The starting design is a 64-residue minibinder that lays its first and third helices against a largely helical face of its target, a rubrerythrin diiron-binding domain-containing protein from Candidatus Methanosuratincola.

Target sequence: MGILESAYSFLAFYEKKTAEVYEKILPSVKDGTARILISILAIDSRKHSEVFRQLSGKEVPETAPQADVGAVAAEAVKILNEAEGMIGKKPPLEILEGLVRYEKLMNEEYLVEIYSKALDLKQKNGIIKKVLNSIAEDEERHRDFLELALDLEKGNAKQ

Starting design: SPERIRRLTQRLLERALAKYPEKAPVIERLLAQNEAYYADPDNAGKSSVGWIPYVGSTLLEAVD

Predicted complex (target, then binder):
Amino acid sequence: MGILESAYSFLAFYEKKTAEVYEKILPSVKDGTARILISILAIDSRKHSEVFRQLSGKEVPETAPQADVGAVAAEAVKILNEAEGMIGKKPPLEILEGLVRYEKLMNEEYLVEIYSKALDLKQKNGIIKKVLNSIAEDEERHRDFLELALDLEKGNAKQ
Amino acid sequence: SPERIRRLTQRLLERALAKYPEKAPVIERLLAQNEAYYADPDNAGKSSVGWIPYVGSTLLEAVD
């Protein structure tokens, strides 16, 4: 089990936690189209978590792995924990606004990390490269969807 | 910040160049494109979520 498998374990945890936050906020989202968009985000985050779990060769940790993940990764986990703690206590619009801001900041560093991991593969595995690239491509769409969901929840759309 | 992401992307490409020196023409072109992208005022304030996958997927294809 190498350093690469440990990093996948953190990514599996991160994506699972992201999915859980979206799932928990879903019942309080009022706009029906916004709920569809957030459902897609939750499902895709669970898909990504499963991919990283299998690449890690380990079960998804229940708490953030303590490996050297850097300050940005620690901040991302802190933000997800804060968003989770606000569910049921703050309006969903406020929580979504926070998640939009962090998705913007974290997506860029997350994408560079994905490609860094793909570059580190010792033996070229074209299929795994395609899977990682597919995950990276999802993140651009996810940011767009989250921004649209926020706009819809603000009441810009009609029933 | 954009400067931070530029440096992270630069480091990725520099690591790739060290690992695959035989692919220097493609990788050096990506390095130049990355500098030009972040120096272009038309890209100021824009998210890099489209740019990074372009660079990353081009790199992975080149070193395949």
């Amino acid at each position: 089990m190498g350093i690469l498998e440990s990093a996948y374990s953190f990514l599996a945890f991160y994506e699972k936690k992201t999915a859980e936050v979206y799932e928990k906020i879903l019942p309080s989202v009022k706009d029906g189209t916004a709920r569809i968009l957030i459902s897609i985000l939750a499902i895709d985050s669970r898909k990504h978590s499963e991919v990283f779990r299998q690449l890690s060769g380990k079960e998804v940790p229940e708490t953030a792995p303590q490996a050297d993940v850097g300050a940005v990764a620690a901040e991302a986990v802190k933000i997800l924990n804060e968003a989770e703690g606000m569910i049921g206590k703050k309006p969903p619009l406020e929580i979504l606004e926070g998640l939009v801001r962090y998705e913007k900041l974290m997506n860029e560093e997350y994408l560079v990390e994905i490609y860094s991991k793909a570059l580190d593969l010792k033996q070229k595995n074209g299929i795994i490269k395609k899977v990682l690239n597919s995950i990276a491509e999802d993140e651009e769409r996810h940011r767009d969807f989250l921004e649209l969901a926020l706009d819809l929840e603000k009441g810009n759309a009609k029933q | 910040s954009p400067e931070r992401i530029r440096r992270l992307t630069q480091r990725l490409l520099e690591r790739a160049l060290a690992k695959y020196p035989e692919k220097a023409p493609v990788i050096e072109r990506l390095l130049a494109q990355n500098e030009a992208y972040y120096a272009d005022p038309d890209n100021a304030g824009k998210s890099s979520v489209g740019w990074i996958p372009y660079v990353g997927s081009t790199l992975l294809e080149a070193v395949d």

Helix 1 of the binder runs along the target from E108 and E109 to L119 and D120, with charged side chains flanking a mostly nonpolar middle. Helix 3 covers the target's L111 and Y115 and reaches E140 and K129. Throughout, residues numbered up to 64 belong to the binder and higher numbers to the target. All structures here are modeled, and every effect on binding is a prediction drawn from them. Each variant is compared with the working design, the best one so far.

With L60→D, predicted binding to the target gets much worse. L60, on helix 3, rests against the target's Y115, A118 and K129, and the variant has no reliable placement. Although aspartate might pair with the lysine, it probably puts a charge where the ring and methyl group favor a nonpolar neighbor.

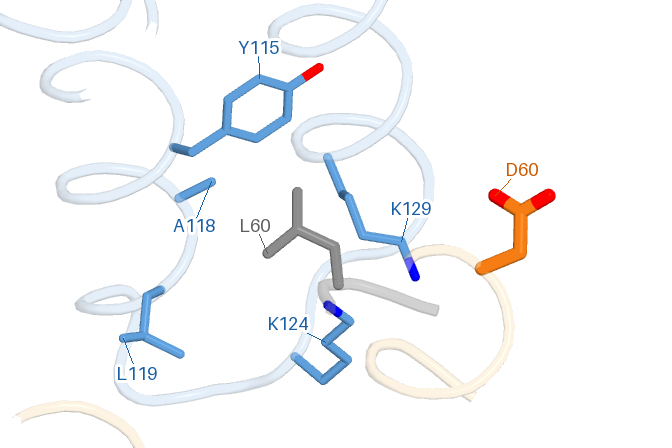
L60→D laid onto the earlier pose, with the old side chain in gray, the new one in orange and the target's Y115, A118 and K129 in blue. Here and below, any dashes link polar atoms that lie close in one sampled model; the text counts only contacts that most of the models share.

Against the working design, R4→N is predicted to lose on binding. R4, early in helix 1, lies along the target's E109 and forms a salt bridge with it. Asparagine is shorter and neutral, so it cannot reproduce that pairing, which may be why the modeled complex becomes uncertain.

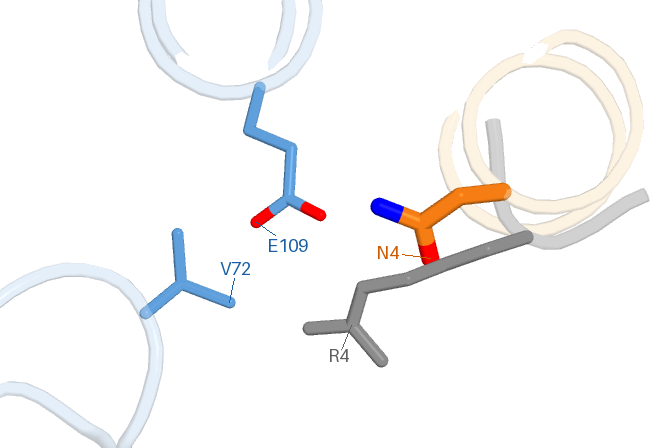
R4→N laid onto the earlier pose, near the target's V72 and E109.

I5→M, applied to this binder, yields a much looser predicted complex. The neighboring I5 sits against the target's E108 and E109, whereas the methionine variant settles into no dependable position. Both side chains are nonpolar, so the compact, branched shape of isoleucine may be what suits this spot.

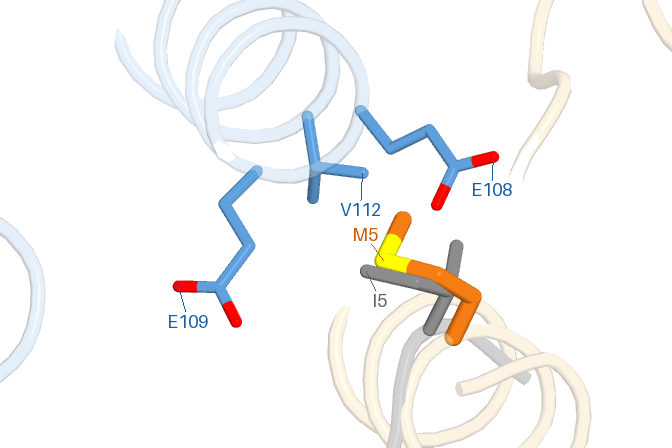
I5→M laid onto the earlier pose, beside the target's E108, E109 and V112.

When R4→L is evaluated, the result is a far weaker predicted binder than the working design. The arginine's salt bridge to E109 is no longer possible, and the binding mode is again unresolved. Since neither a polar nor a nonpolar neutral residue substitutes, positive charge and reach probably both matter.

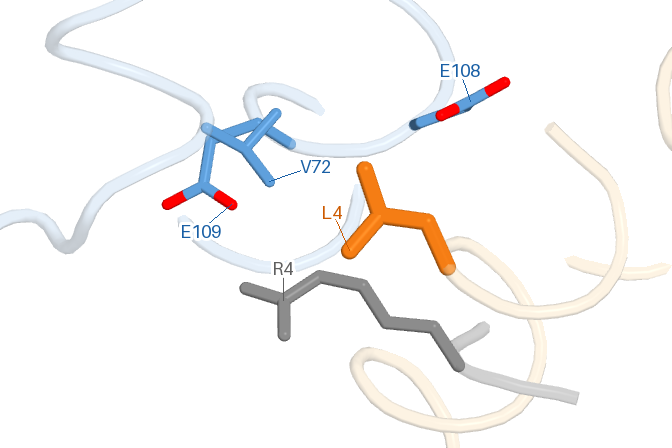
R4→L with the target's V72, E108 and E109.

For L60→A, the computed verdict is strongly detrimental. A methyl group can hardly span Y115, A118 and K129 as leucine does, and no trustworthy pose emerges. Alanine brings no charge, so taken together with aspartate it suggests that losing the leucine's nonpolar bulk is damaging in itself.

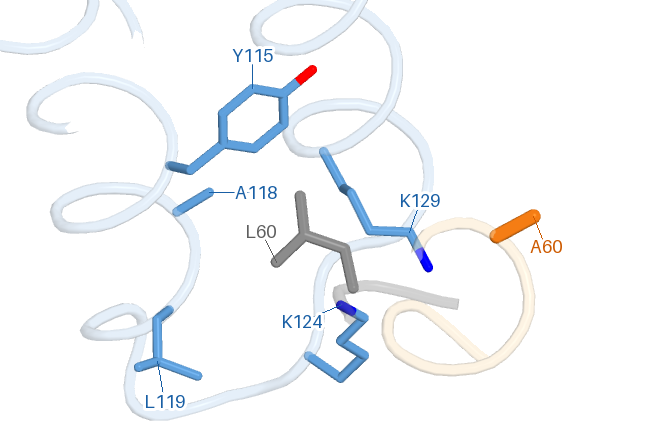
L60→A laid onto the earlier pose, facing the target's Y115, A118 and K129.

When it comes to P53→Y, predicted binding gets much better. The proline in helix 3 touches the target's L111 and Y115, while tyrosine reaches a different patch, formed by A136, E137 and E140. Nearby, S47 now leans on R143, and V49 trades L111 for N107. The larger footprint plausibly explains the gain, though removing a proline may also steady the helix. This variant becomes the working design.

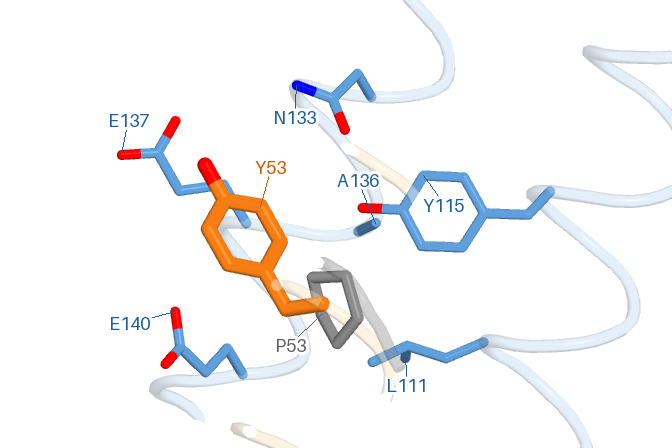
P53→Y among the target's L111, Y115, A136, E137 and E140.

Compared with this new working design, Y53→F is expected to lose on binding. Phenylalanine stays against E137 and E140 but no longer meets A136. S47 also leaves R143, while V49 regains L111. Without its hydroxyl the ring may sit differently, although no hydrogen bond from that group is evident in the model. Tyrosine is kept.

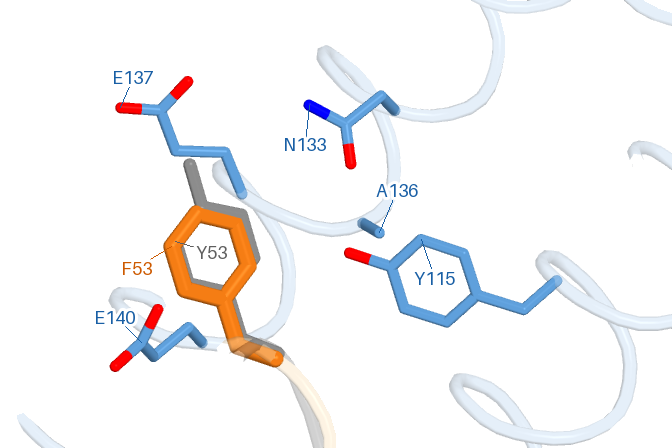
Y53→F with the target's A136, E137 and E140.

I52→V yields a much looser binder in the predictions. I52, on helix 3, lies against the target's E108, L111 and V112. Valine keeps the nonpolar partners but falls short of E108, and on helix 1, L12 loses L119. So large a cost for one methylene group suggests a close fit here that helps seat both helices.

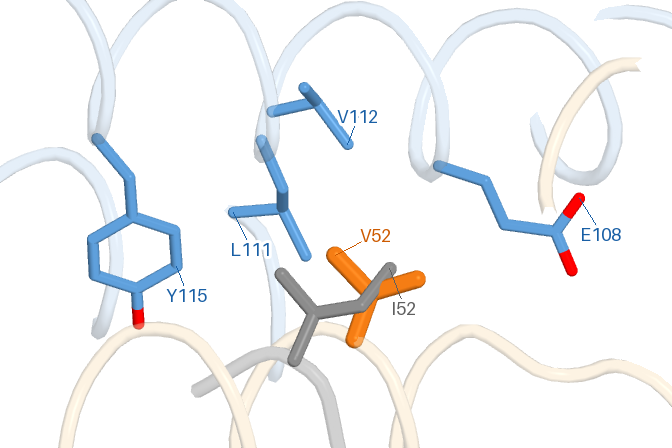
I52→V beside the target's E108, L111 and V112.

Evaluation of K19→Q gives a binder predicted to be about as tight as the working design. K19, at the end of helix 1, hydrogen bonds to the backbone of the target's L119, which glutamine only grazes. That peripheral bond seems to be worth little, perhaps because water can replace it. The mutation is not carried forward.

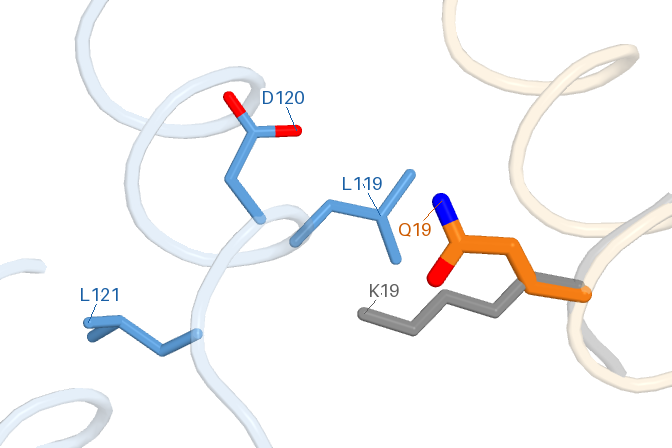
K19→Q near the target's L119, D120 and L121.

The predicted effect of G56→M is severely detrimental. G56, in helix 3, makes only slight contact with the target's Y115, and with methionine the complex cannot be placed with confidence. The glycine probably leaves room for the target's ring, room that a long side chain would take away.

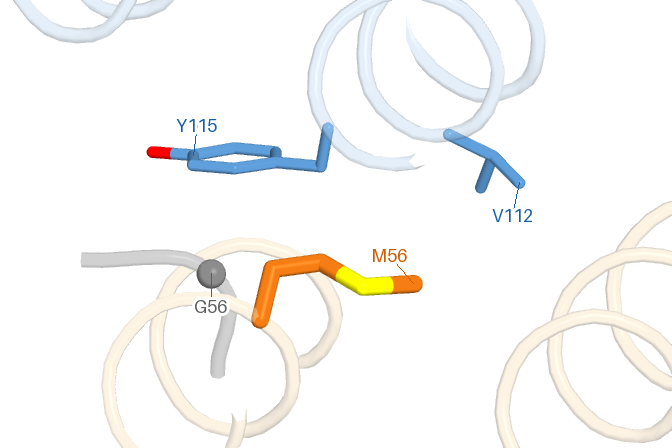
G56→M with the target's V112 and Y115.

With S48→Y, modeled binding gets worse. In the loop before helix 3, serine and tyrosine alike rest on the target's E108 and hydrogen bond to it through their backbone. The ring finds no new partner, but the contacts do not explain the decline. Serine remains.

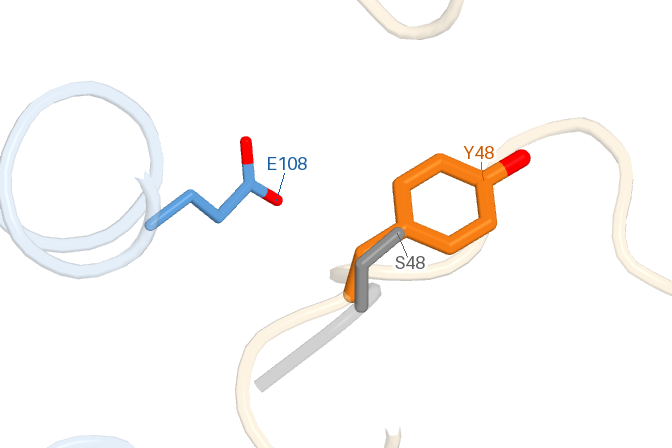
S48→Y next to the target's E108.

Against the working design, V49→A is predicted to win on binding. Valine, at the start of helix 3, touches the target's N107, E108 and E140, and alanine keeps only E140. Meanwhile S48 exchanges its packing against E108 for an additional hydrogen bond to it. The smaller residue may let the loop settle into a better polar arrangement, and alanine also favors helices more than valine does. The mutation joins P53→Y in the working design.

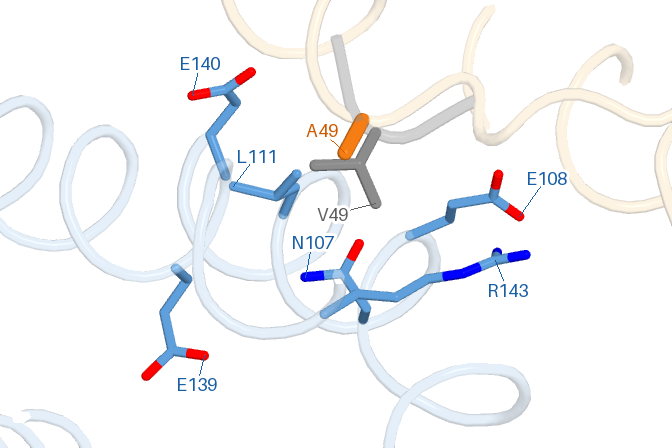
V49→A among the target's N107, E108, E140 and R143.

Applied to this binder, A16→G yields a far looser predicted complex. The methyl group of A16, on helix 1, sits against the target's L119, and glycine leaves only a trace of that contact. Glycine also makes a helix more flexible, so lost packing and lost rigidity could both contribute.

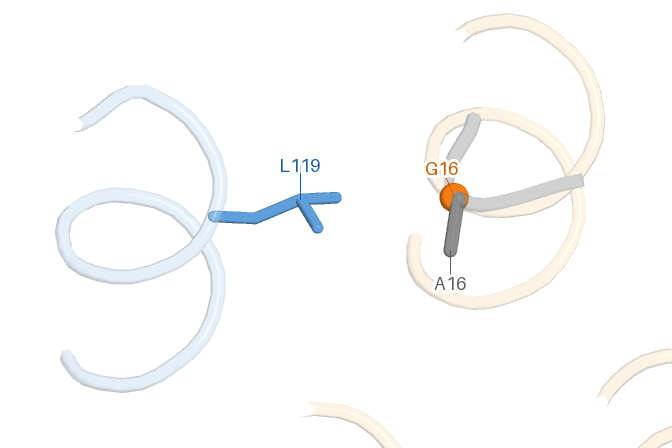
A16→G opposite the target's L119.

When T9→V is evaluated, its predicted binding matches that of the working design. Threonine and valine have similar shapes, and each just brushes the target's V112 from helix 1. The adjacent L8 comes into contact with V112, with no apparent benefit. Threonine is retained.

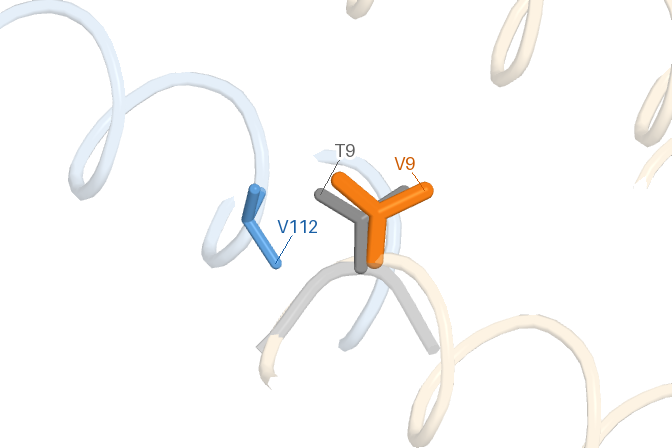
T9→V near the target's V112.

For L12→Y, the computed verdict is heavily detrimental. L12 lies in the middle of helix 1, nestled among the target's Y115, S116 and L119, and the variant has no well-defined binding mode. A rigid ring with a polar tip is probably too large for a space that leucine already fills.

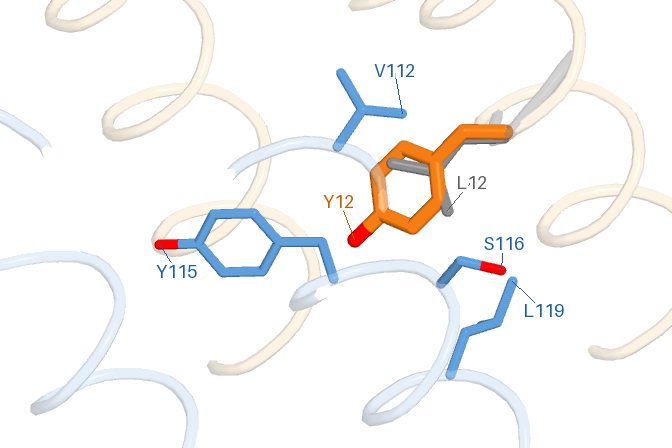
L12→Y laid onto the earlier pose, among the target's Y115, S116 and L119.

When it comes to Q33→E, predicted binding stays about where it was. This position is on helix 2, and neither residue makes lasting contact with the target, so the added charge presumably has little to act on. The working design is unchanged.

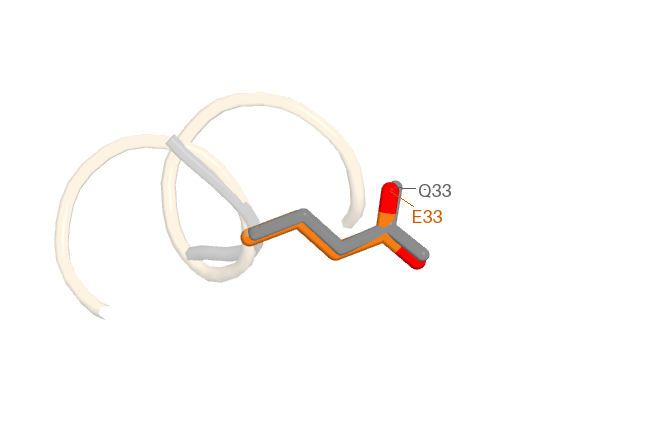
Q33→E, with no target residue close enough to be drawn.

Tried again, now with A49 present, K19→Q is predicted to tie with the working design. Glutamine once more gives up the hydrogen bond to the backbone of L119, while L60 picks up contact with K129. The repeated result supports the view that this bond is dispensable, though lysine stays in place.

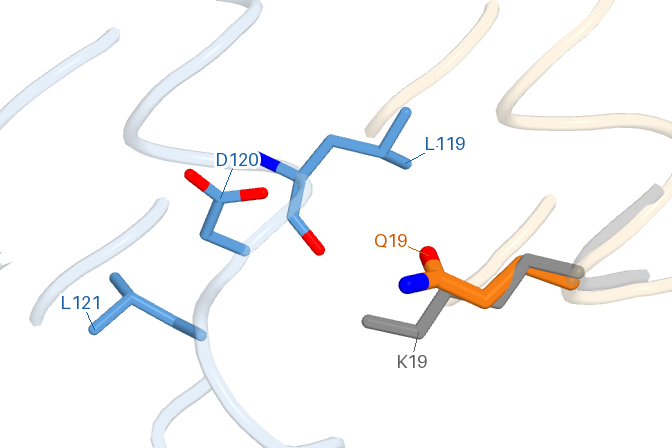
K19→Q beside the target's L119, D120 and L121.

Y53→L yields a binder predicted to be roughly equivalent to the working design. Leucine preserves the tyrosine's contacts with A136, E137 and E140 and adds Y115. Elsewhere, L60 gains K129 and S47 loses R143. Neither a ring nor a hydroxyl therefore seems essential. What tyrosine and leucine share, and proline and phenylalanine lack, is contact with A136, so covering that patch may be what counts. Tyrosine is retained.

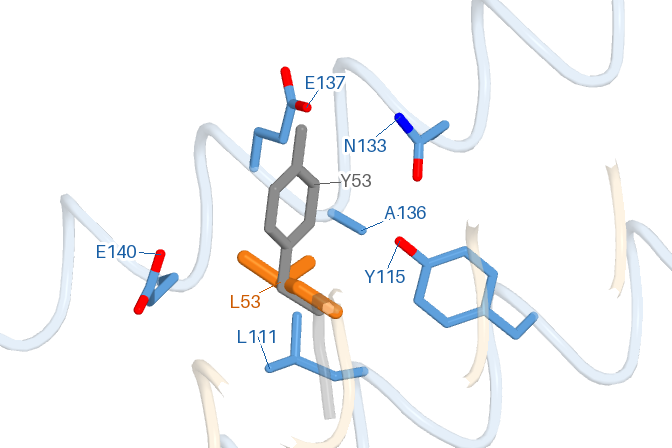
Y53→L with the target's Y115, A136, E137 and E140.

The best design overall carries P53→Y and V49→A. It is predicted to bind far better than the starting design, and its interface is modeled with confidence.

Final design: SPERIRRLTQRLLERALAKYPEKAPVIERLLAQNEAYYADPDNAGKSSAGWIYYVGSTLLEAVD

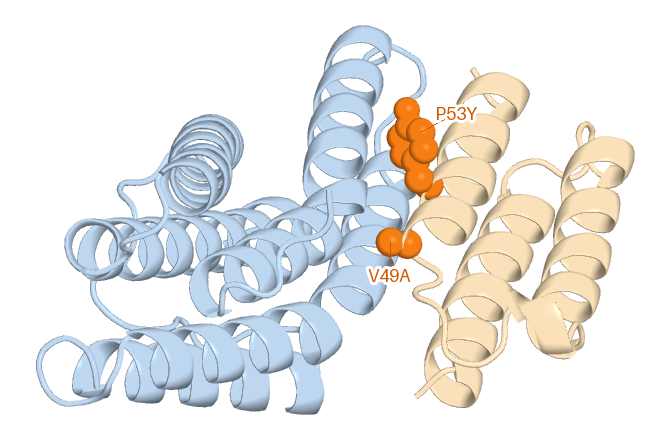
The whole final complex, with the target in pale blue, the binder in pale orange and the side chains that differ from the start as orange spheres.

For this target, the predictions favor closely fitted nonpolar side chains along the surface running from E108 to L119. The binder's I5, L12, A16, I52 and L60 carry that fit, and every replacement tried at those positions is predicted to weaken binding substantially. A long, positively charged residue is favored at position 4, opposite the target's E109. Position 53 does best with a side chain that covers A136, E137 and E140, as tyrosine and leucine do, while small residues are preferred at positions 48, 49 and 56.

The models argue against adding bulk at 12, 48 or 56, trimming 16, 52 or 60, swapping the branched residue at 5 for methionine, removing the charge at 4 or introducing a negative one at 60. Positions 9, 19 and 33 tolerate the substitutions tried, and appear to be the safer places to vary the sequence.